Engineering a nanobody against a BON domain-containing protein from Blastopirellula

The surface this nanobody covers is mostly helical, a patch of leucine, alanine and tyrosine side chains interspersed with polar groups and bordered by short loops. It belongs to a BON domain-containing protein from Blastopirellula. The structures and binding changes described here are all computed from modelled interfaces, and none is measured.

Target sequence: MSAADRCLELANRVRHALELLGYPDLNHISCEASSTDEITLRGSTNSLYLRQAAHAVAQHVPGVQKVRNRIVVLDSAQPAV

Starting nanobody: QVQLQESGGGLVQAGGSLRLSCAASGTNFRIIATGWYRQAPGKERELVAGILSNGLTHYADSVKGRFTISRDNAKNTVYLQMNSLKPEDTAVYYCAVLASDRDAPGGLYRYWGQGTQVTVSS

The predicted pose of the binder on its target:
């Protein structure tokens, strides 16, 4: 199995784990494997909670050794998480 | 595996308070996130509040300012303090956790409690 195939498989596992959280706003977060054991998360959210939840989930997926969290938290007038 | 037990539900008059508890037990697990959900008759289950292992919290707009989620790590228990209760808060409340098994290269699992009824009368 190629390194590219291993990267895709890792990214798919992370995407499934994010779905387990059950927050629809995370369905728009992209996850890419930058190596066979490193995941980069990208996208935007209005919640620090959701950014940190995505990070915590990704780092607990089997095979992930490092998470780069590039999710941007958008400024909001609401006093949220 | 993780087993969850909710408690603290009941009947209360509008304006009153209740405190729900969700006690987690089991072996070889690490809880990543805990959430409280509720389901009223004829409606879909909705997230009410969540707490991450690092302490960050999240609330549905309908309960902000009235409900507080908290955690006691020594007891493996998460609480939902519900103040200023309204009849529309009437529902079965469920806790759920997302947890991992540290001893196996297994995945993440979401575990649900069996629910506790909260009824708010006018």
């Amino acid at each position: 199995m190629s390194a590219a195939d291993r990267c895709l498989e890792l990214a798919n596992r992370v995407r499934h784990a994010l779905e387990l959280l059950g927050y629809p706003d995370l369905n728009h977060i992209s996850c890419e494997a930058s190596s066979t054991d490193e995941i980069t998360l990208r996208g935007s959210t209005n919640s620090l909670y959701l950014r940190q939840a995505a990070h915590a989930v990704a780092q607990h997926v089997p095979g992930v050794q490092k998470v780069r969290n590039r999710i941007v938290v958008l400024d909001s007038a609401q006093p949220a998480v | 595996q993780v087993q969850l037990q909710e408690s603290g539900g009941g009947l209360v008059q509008a304006g009153g308070s209740l405190r729900l508890s969700c006690a987690a037990s089991g072996t070889n697990f690490r809880i990543i996130a805990t959430g409280w959900y509720r389901q009223a008759p004829g409606k879909e289950r909705e997230l009410v509040a969540g707490i991450l292992s690092n302490g960050l919290t999240h609330y549905a707009d309908s309960v902000k300012g009235r409900f507080t989620i908290s955690r006691d790590n020594a007891k493996n228990t998460v609480y939902l303090q519900m103040n200023s209760l309204k009849p529309e808060d009437t529902a079965v409340y469920y806790c759920a956790v997302l947890a991992s098994d540290r001893d196996a290269p297994g995945g993440l699992y979401r575990y649900w409690g069996q629910g506790t009824q909260v009824t708010v009368s006018s």

Residues are numbered sequentially along each chain, without an antibody numbering scheme. At the start, the binder's CDR1 residue Ile32 rests on target Ala56 and His60, and framework Leu47 meets target Tyr23. In CDR2, Leu52, Leu56 and His58 gather around target Tyr49. In CDR3, Leu98 covers target Leu20 and Leu21, while Arg110 hydrogen-bonds to the backbone of that Leu20. Every swap is made in the binder, and each variant is compared with the parent, the best design up to that point.

1. S100A+L108I is a predicted gain for binding. In CDR3, Ser100 only grazes target His60, whereas alanine packs against it. Leu108 skims several target side chains, but isoleucine settles onto target Leu20, Val57, His60 and Val61. A closer nonpolar fit probably explains the gain, though neither swap can be credited separately. This variant becomes the parent.

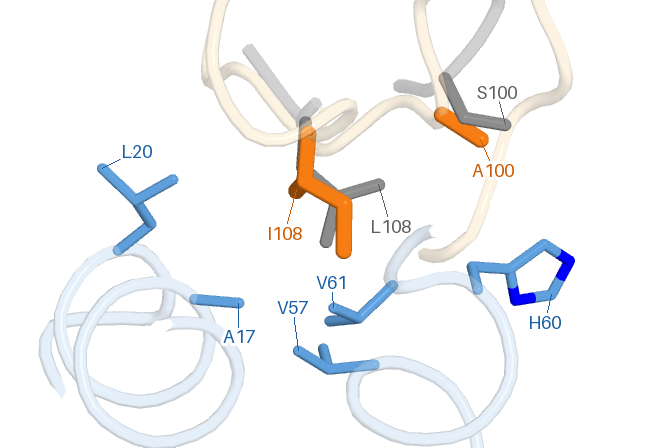
S100A and L108I beside target Leu20, Val57, His60 and Val61, with old side chains gray, new ones orange and target residues blue. Only one of the repeated predictions is pictured each time, with dashes for its possible hydrogen bonds; only those that persist from model to model count as bonds in the text.

2. As a variant of the parent, I108R+R110T is a far weaker binder in the model, with no reliable placement on the target. Arginine brings a charge to the largely hydrophobic patch under Ile108. Threonine is probably too short to replace Arg110's hydrogen bonds to the backbone of target Leu20 and Leu21. Either could be responsible, and the parent stays.

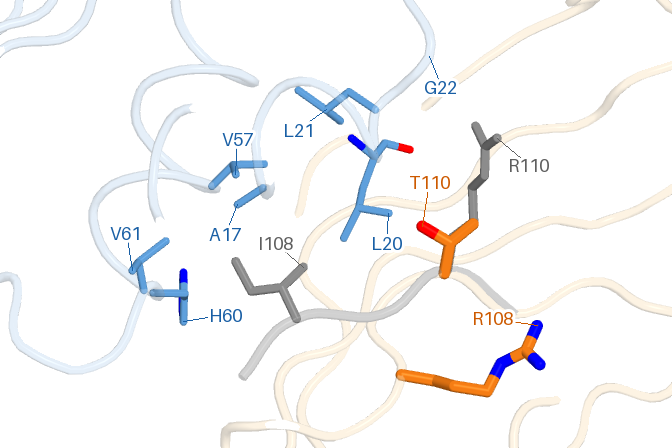
I108R and R110T laid onto the parent's pose, near target Leu20, Leu21, Val57 and His60.

3. Under N28S+L52Y, predicted affinity goes down sharply, and the binding position becomes uncertain. Asn28 in CDR1 has no lasting contact with the target, while Leu52 nestles against target Tyr49, Gln52 and Ala53. Crowding by the larger tyrosine ring is therefore the likelier cause. Neither swap is kept.

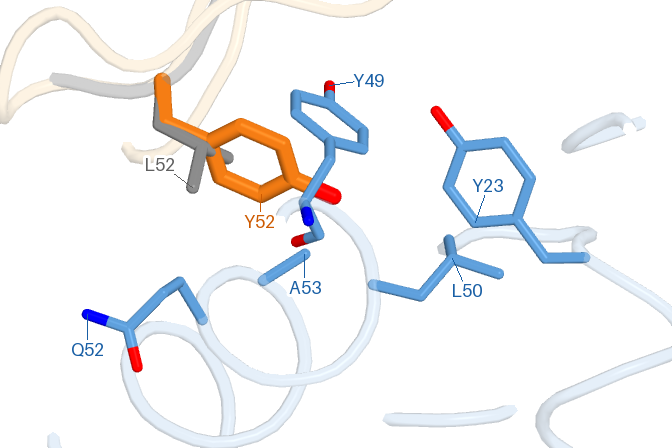
L52Y laid onto the parent's pose, near target Tyr49, Gln52 and Ala53.

4. If the parent is edited by G107P+R110S, it is expected to bind less strongly. CDR3 position 107 brushes target Pro62 as either glycine or proline. Serine at 110, however, only grazes target Leu20 and gives up arginine's backbone hydrogen bonds. That loss is a plausible cause, although proline may also constrain the loop. The parent is unchanged.

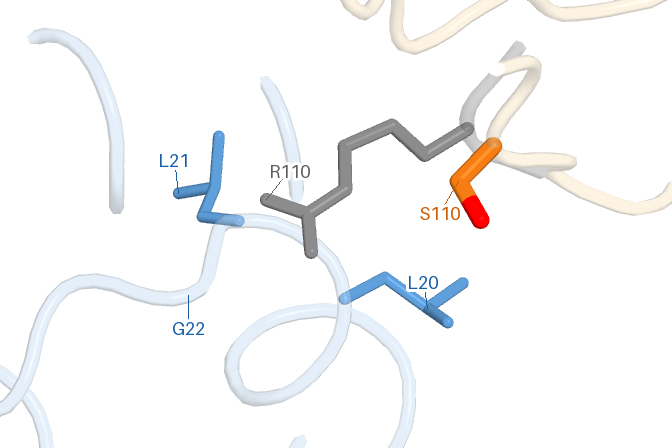
R110S beside target Leu20, Leu21 and Gly22.

5. If the binder undergoes I32R+L52I, its complex is predicted to form much less readily, and no dependable arrangement emerges. Arginine puts a long, charged chain where Ile32 lies against target Ala56 and His60. Isoleucine keeps position 52 hydrophobic but branches nearer the backbone, which may spoil the fit against target Tyr49 and Ala53. Both swaps are dropped.

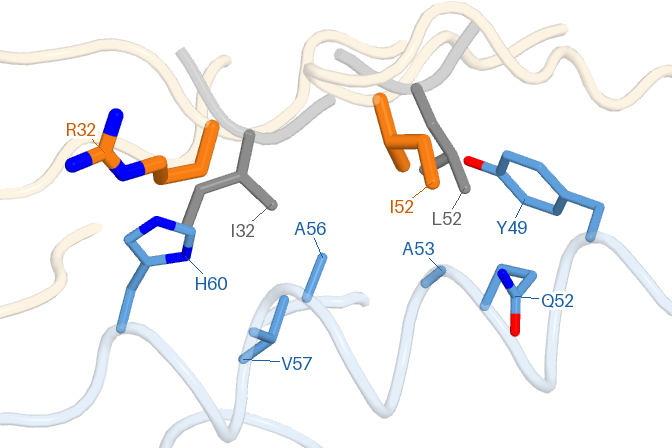
I32R and L52I near target Tyr49, Gln52, Ala53, Ala56 and His60.

6. L52S+A100N is a large computed loss for binding, leaving the binder's location in doubt. Serine removes most of the hydrocarbon that Leu52 presses against the target's helix, and asparagine puts a polar amide where Ala100 meets target His60. Lost nonpolar packing could matter at either site. The parent stands.

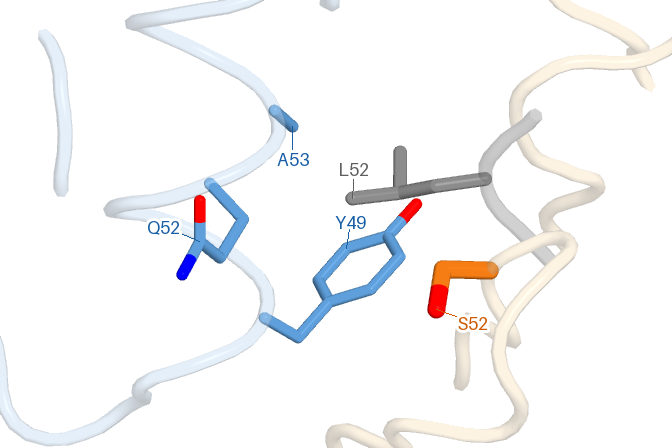
L52S beside target Tyr49, Gln52 and Ala53.

7. The I32Y+H58K variant is predicted to be a much weaker binder and cannot be placed with confidence. Tyrosine may be too bulky for Ile32's seat on target Ala56 and His60. Lysine replaces a histidine ring that, in the parent, lies against target Tyr49 and Ala80 and hydrogen-bonds to the latter's backbone. The two effects cannot be separated, and the variant is set aside.

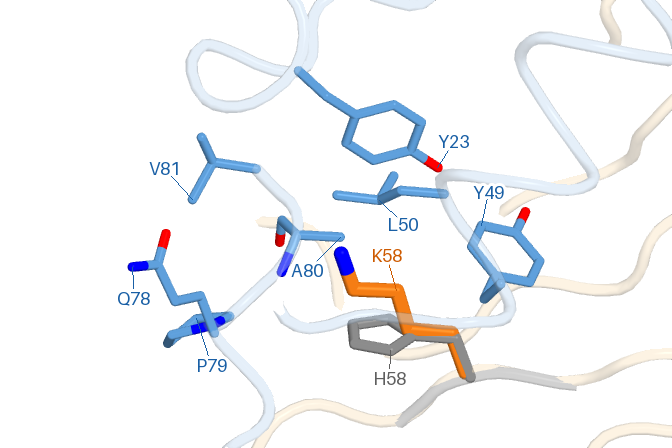
H58K laid onto the parent's pose, near target Tyr49 and Ala80.

8. Under I32E alone, modelled affinity falls steeply, again without a trustworthy arrangement of the complex. Here the loss belongs to one swap. Covering target Ala56 would probably strip water from glutamate's charge with little compensation. Together with the arginine and tyrosine variants, this suggests that the site suits a medium-sized aliphatic side chain. Ile32 stays.

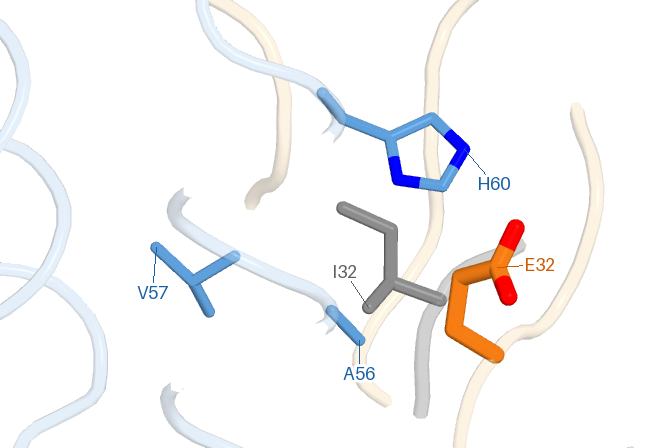
I32E beside target Ala56, Val57 and His60.

9. Edited by I51V, the binder is expected to hold the target about as strongly as before. This CDR2 residue makes only glancing contact with target Tyr49 in either form, so removing one carbon apparently costs little. With no gain, the swap is not carried forward.

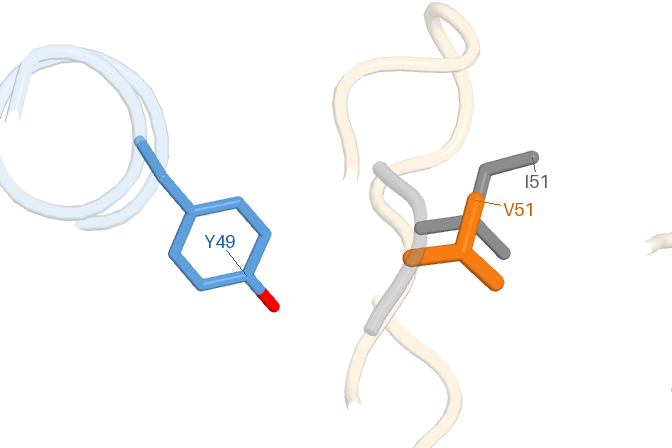
I51V beside target Tyr49.

10. With N54S+H58W, the complex is predicted to form about as readily as the parent's. Serine gives up Asn54's faint CDR2 contact with target Gln52. Tryptophan still packs on target Tyr49 but loses histidine's contacts with target Ala80, hydrogen bond included. Those contacts seem dispensable, unless the larger ring makes up for them. The parent remains.

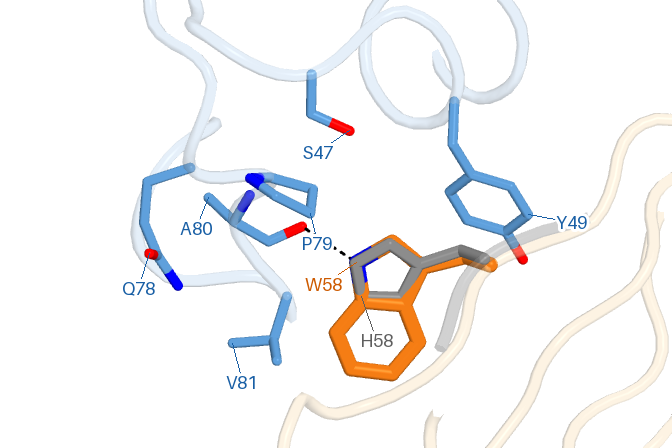
H58W near target Ser47, Tyr49 and Ala80.

11. A100L+R110K counts as a gain for predicted binding. Leucine at 100 packs on target Pro62, where alanine met target His60. Lysine keeps a hydrogen bond to the backbone of target Leu20, though not to Leu21. Nearby, the binder's Ile32 and Leu98 gain contact with target Val57, while Ile108 trades that residue for target Ala17. The benefit may come from this wider hydrophobic repacking, and it belongs to the pair of swaps. This variant is the new parent.

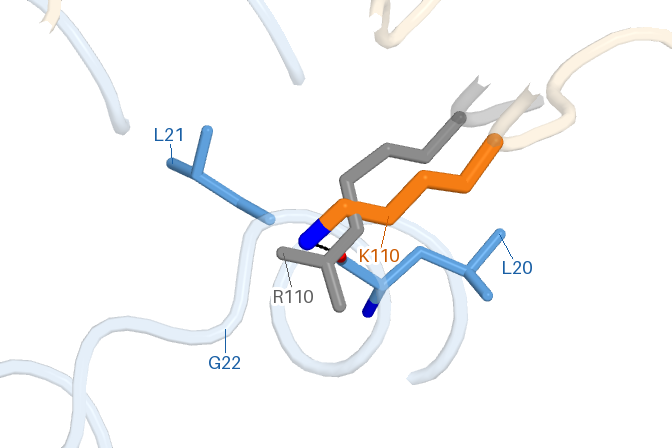
R110K beside target Leu20, Leu21 and Gly22.

12. Relative to that parent, A33L+L52Y is a far weaker binder by prediction, with no convincing position on the target. Ala33 in CDR1 lightly touches target Leu21 and may leave no room for leucine. Tyrosine at 52 again accompanies a large loss, which fits crowding near target Ala53 without proving it. Neither swap is retained.

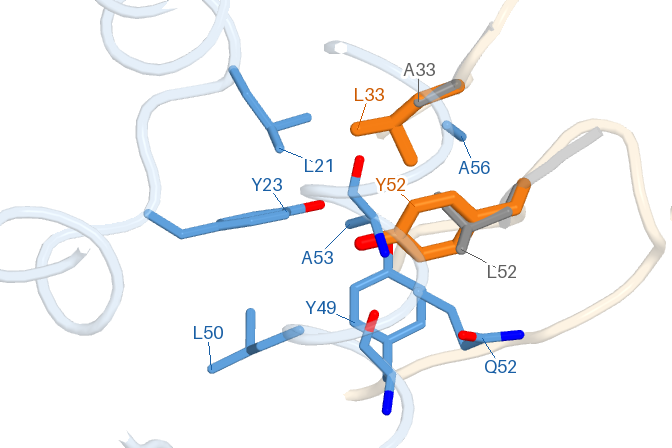
A33L and L52Y laid onto the parent's pose, near target Leu21, Tyr49, Gln52 and Ala53.

13. Under L56D+I108V, predicted affinity goes down. Aspartate keeps Leu56's contact with target Tyr49 but loses target Gln52. Valine keeps target Ala17 and Val61 but no longer packs on target His60. Elsewhere, the binder's Tyr37 gains a hydrogen bond to the backbone of target Leu21, and Lys110 packs on target Leu20. These additions apparently fail to offset the reduced coverage, and the parent stays.

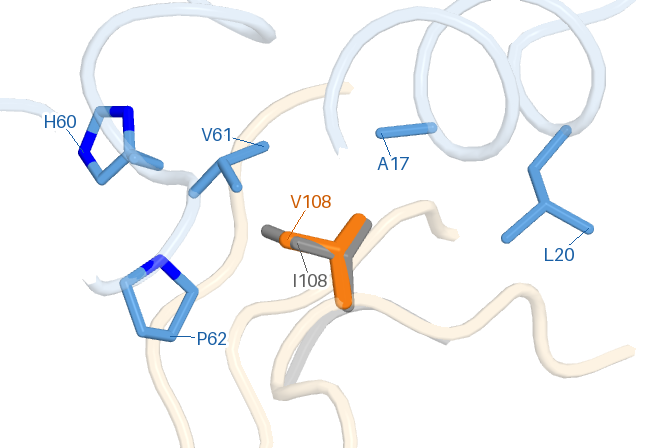
I108V near target Ala17, His60 and Val61.

14. If the parent is edited by H58E, it is expected to bind more strongly. Glutamate preserves the packing on target Tyr49 and adds a hydrogen bond to target Ser47. The binder's Ile51 also gains a backbone hydrogen bond to target Tyr49, and Lys110 packs on target Leu20. A carboxylate is a good acceptor, and finding a polar partner probably makes it useful here, in contrast to position 32. The variant becomes the parent.

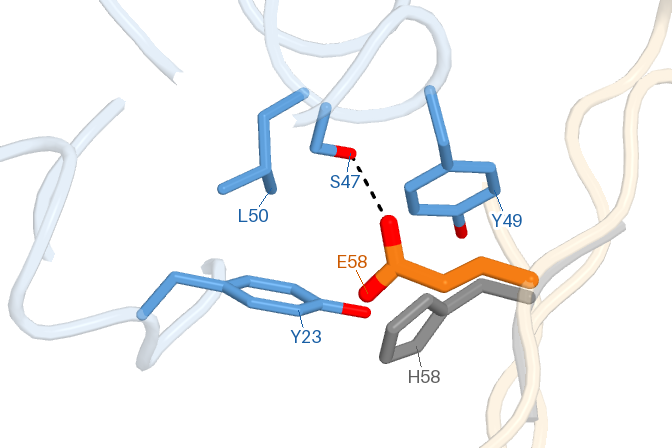
H58E beside target Ser47 and Tyr49.

15. If the binder undergoes L98F, its complex is predicted to form far less readily. Phenylalanine touches the same target residues as leucine: Leu20, Leu21 and Val57. However, Lys110 loses both its hydrogen bond and its packing with target Leu20, and Ile51 loses its backbone bond to target Tyr49. The larger ring may prop the interface open, so that unchanged local contacts conceal a poorer overall fit. Leu98 is kept.

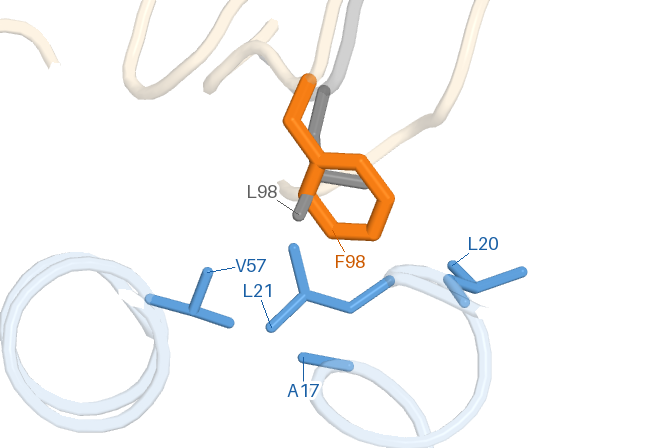
L98F beside target Leu20, Leu21 and Val57.

16. N54H+L56V is a loss for binding in the model. Position 54 grazes target Gln52 with either side chain. Leu56 spans target Leu48, Tyr49 and Gln52, whereas valine reaches only Tyr49, and the binder's Ile51 loses its backbone hydrogen bond. As with aspartate, shortening position 56 is a likely contributor. The parent holds.

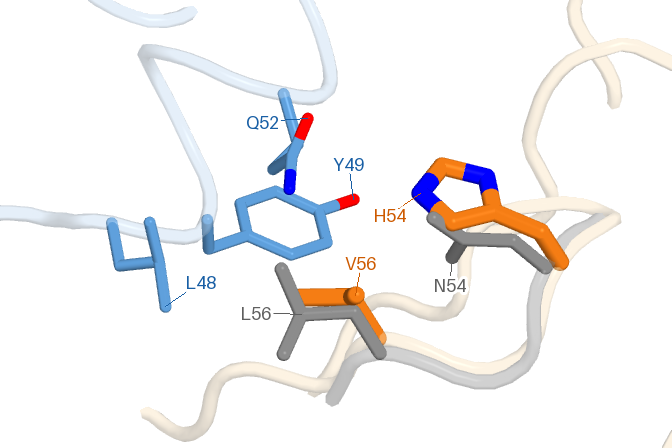
N54H and L56V near target Leu48, Tyr49 and Gln52.

17. The G50L variant is predicted to bind far more weakly than the parent, and its placement is unreliable. Gly50 in CDR2 makes light contact with target Tyr49. Glycine's lack of a side chain probably leaves room for that ring, which leucine would obstruct. Gly50 stays.

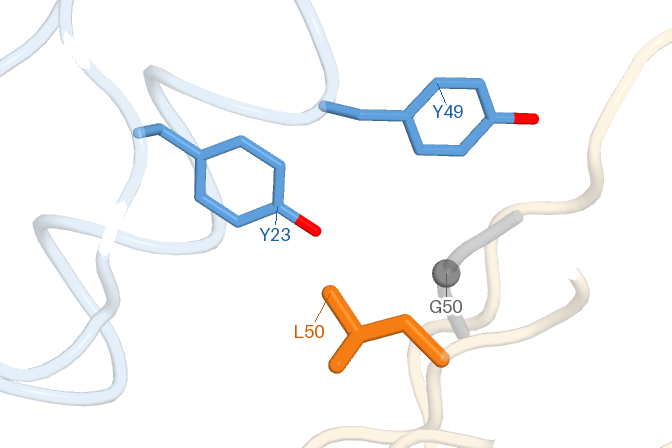
G50L near target Tyr23 and Tyr49.

The best design overall is variant 14, which differs from the start by H58E+S100L+L108I+R110K. It is predicted to bind far better than the starting nanobody, and its interface is modelled with confidence.

Final nanobody: QVQLQESGGGLVQAGGSLRLSCAASGTNFRIIATGWYRQAPGKERELVAGILSNGLTEYADSVKGRFTISRDNAKNTVYLQMNSLKPEDTAVYYCAVLALDRDAPGGIYKYWGQGTQVTVSS

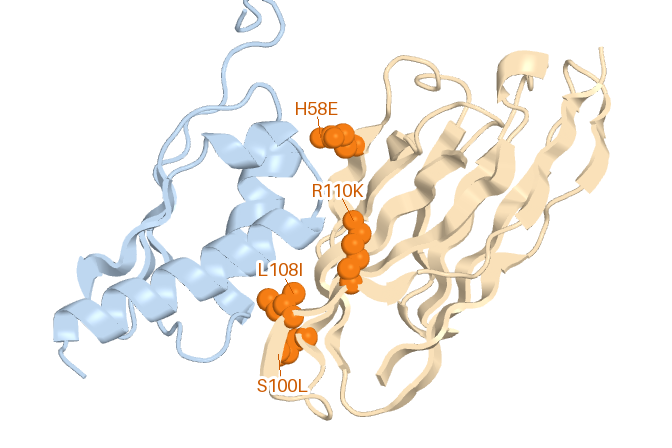
The final complex, with the target pale blue, the binder pale orange and side chains that differ from the start as orange spheres.

For this target, the predictions favor closely fitted aliphatic side chains across the helical surface. The binder's Ile32, Leu98 and Ile108 surround target Val57, Leu100 meets target Pro62, and Leu47 rests on target Tyr23. Leu52 and Leu56 cover target Tyr49 and Gln52, with Gly50 apparently leaving room for the tyrosine. Polar side chains are favored where they have partners: glutamate at 58 for target Ser47, and a long hydrogen-bond donor such as lysine at 110 for the backbone of target Leu20 and Leu21.

The clearest things to avoid, each shown by a lone swap, are glutamate's charge at 32 and added bulk at 50 or 98. Paired swaps also argue, less directly, against replacing Leu52, shortening 56 or 110, and shrinking or charging 108. Modest changes at 51 and 54 appear to matter little to predicted binding.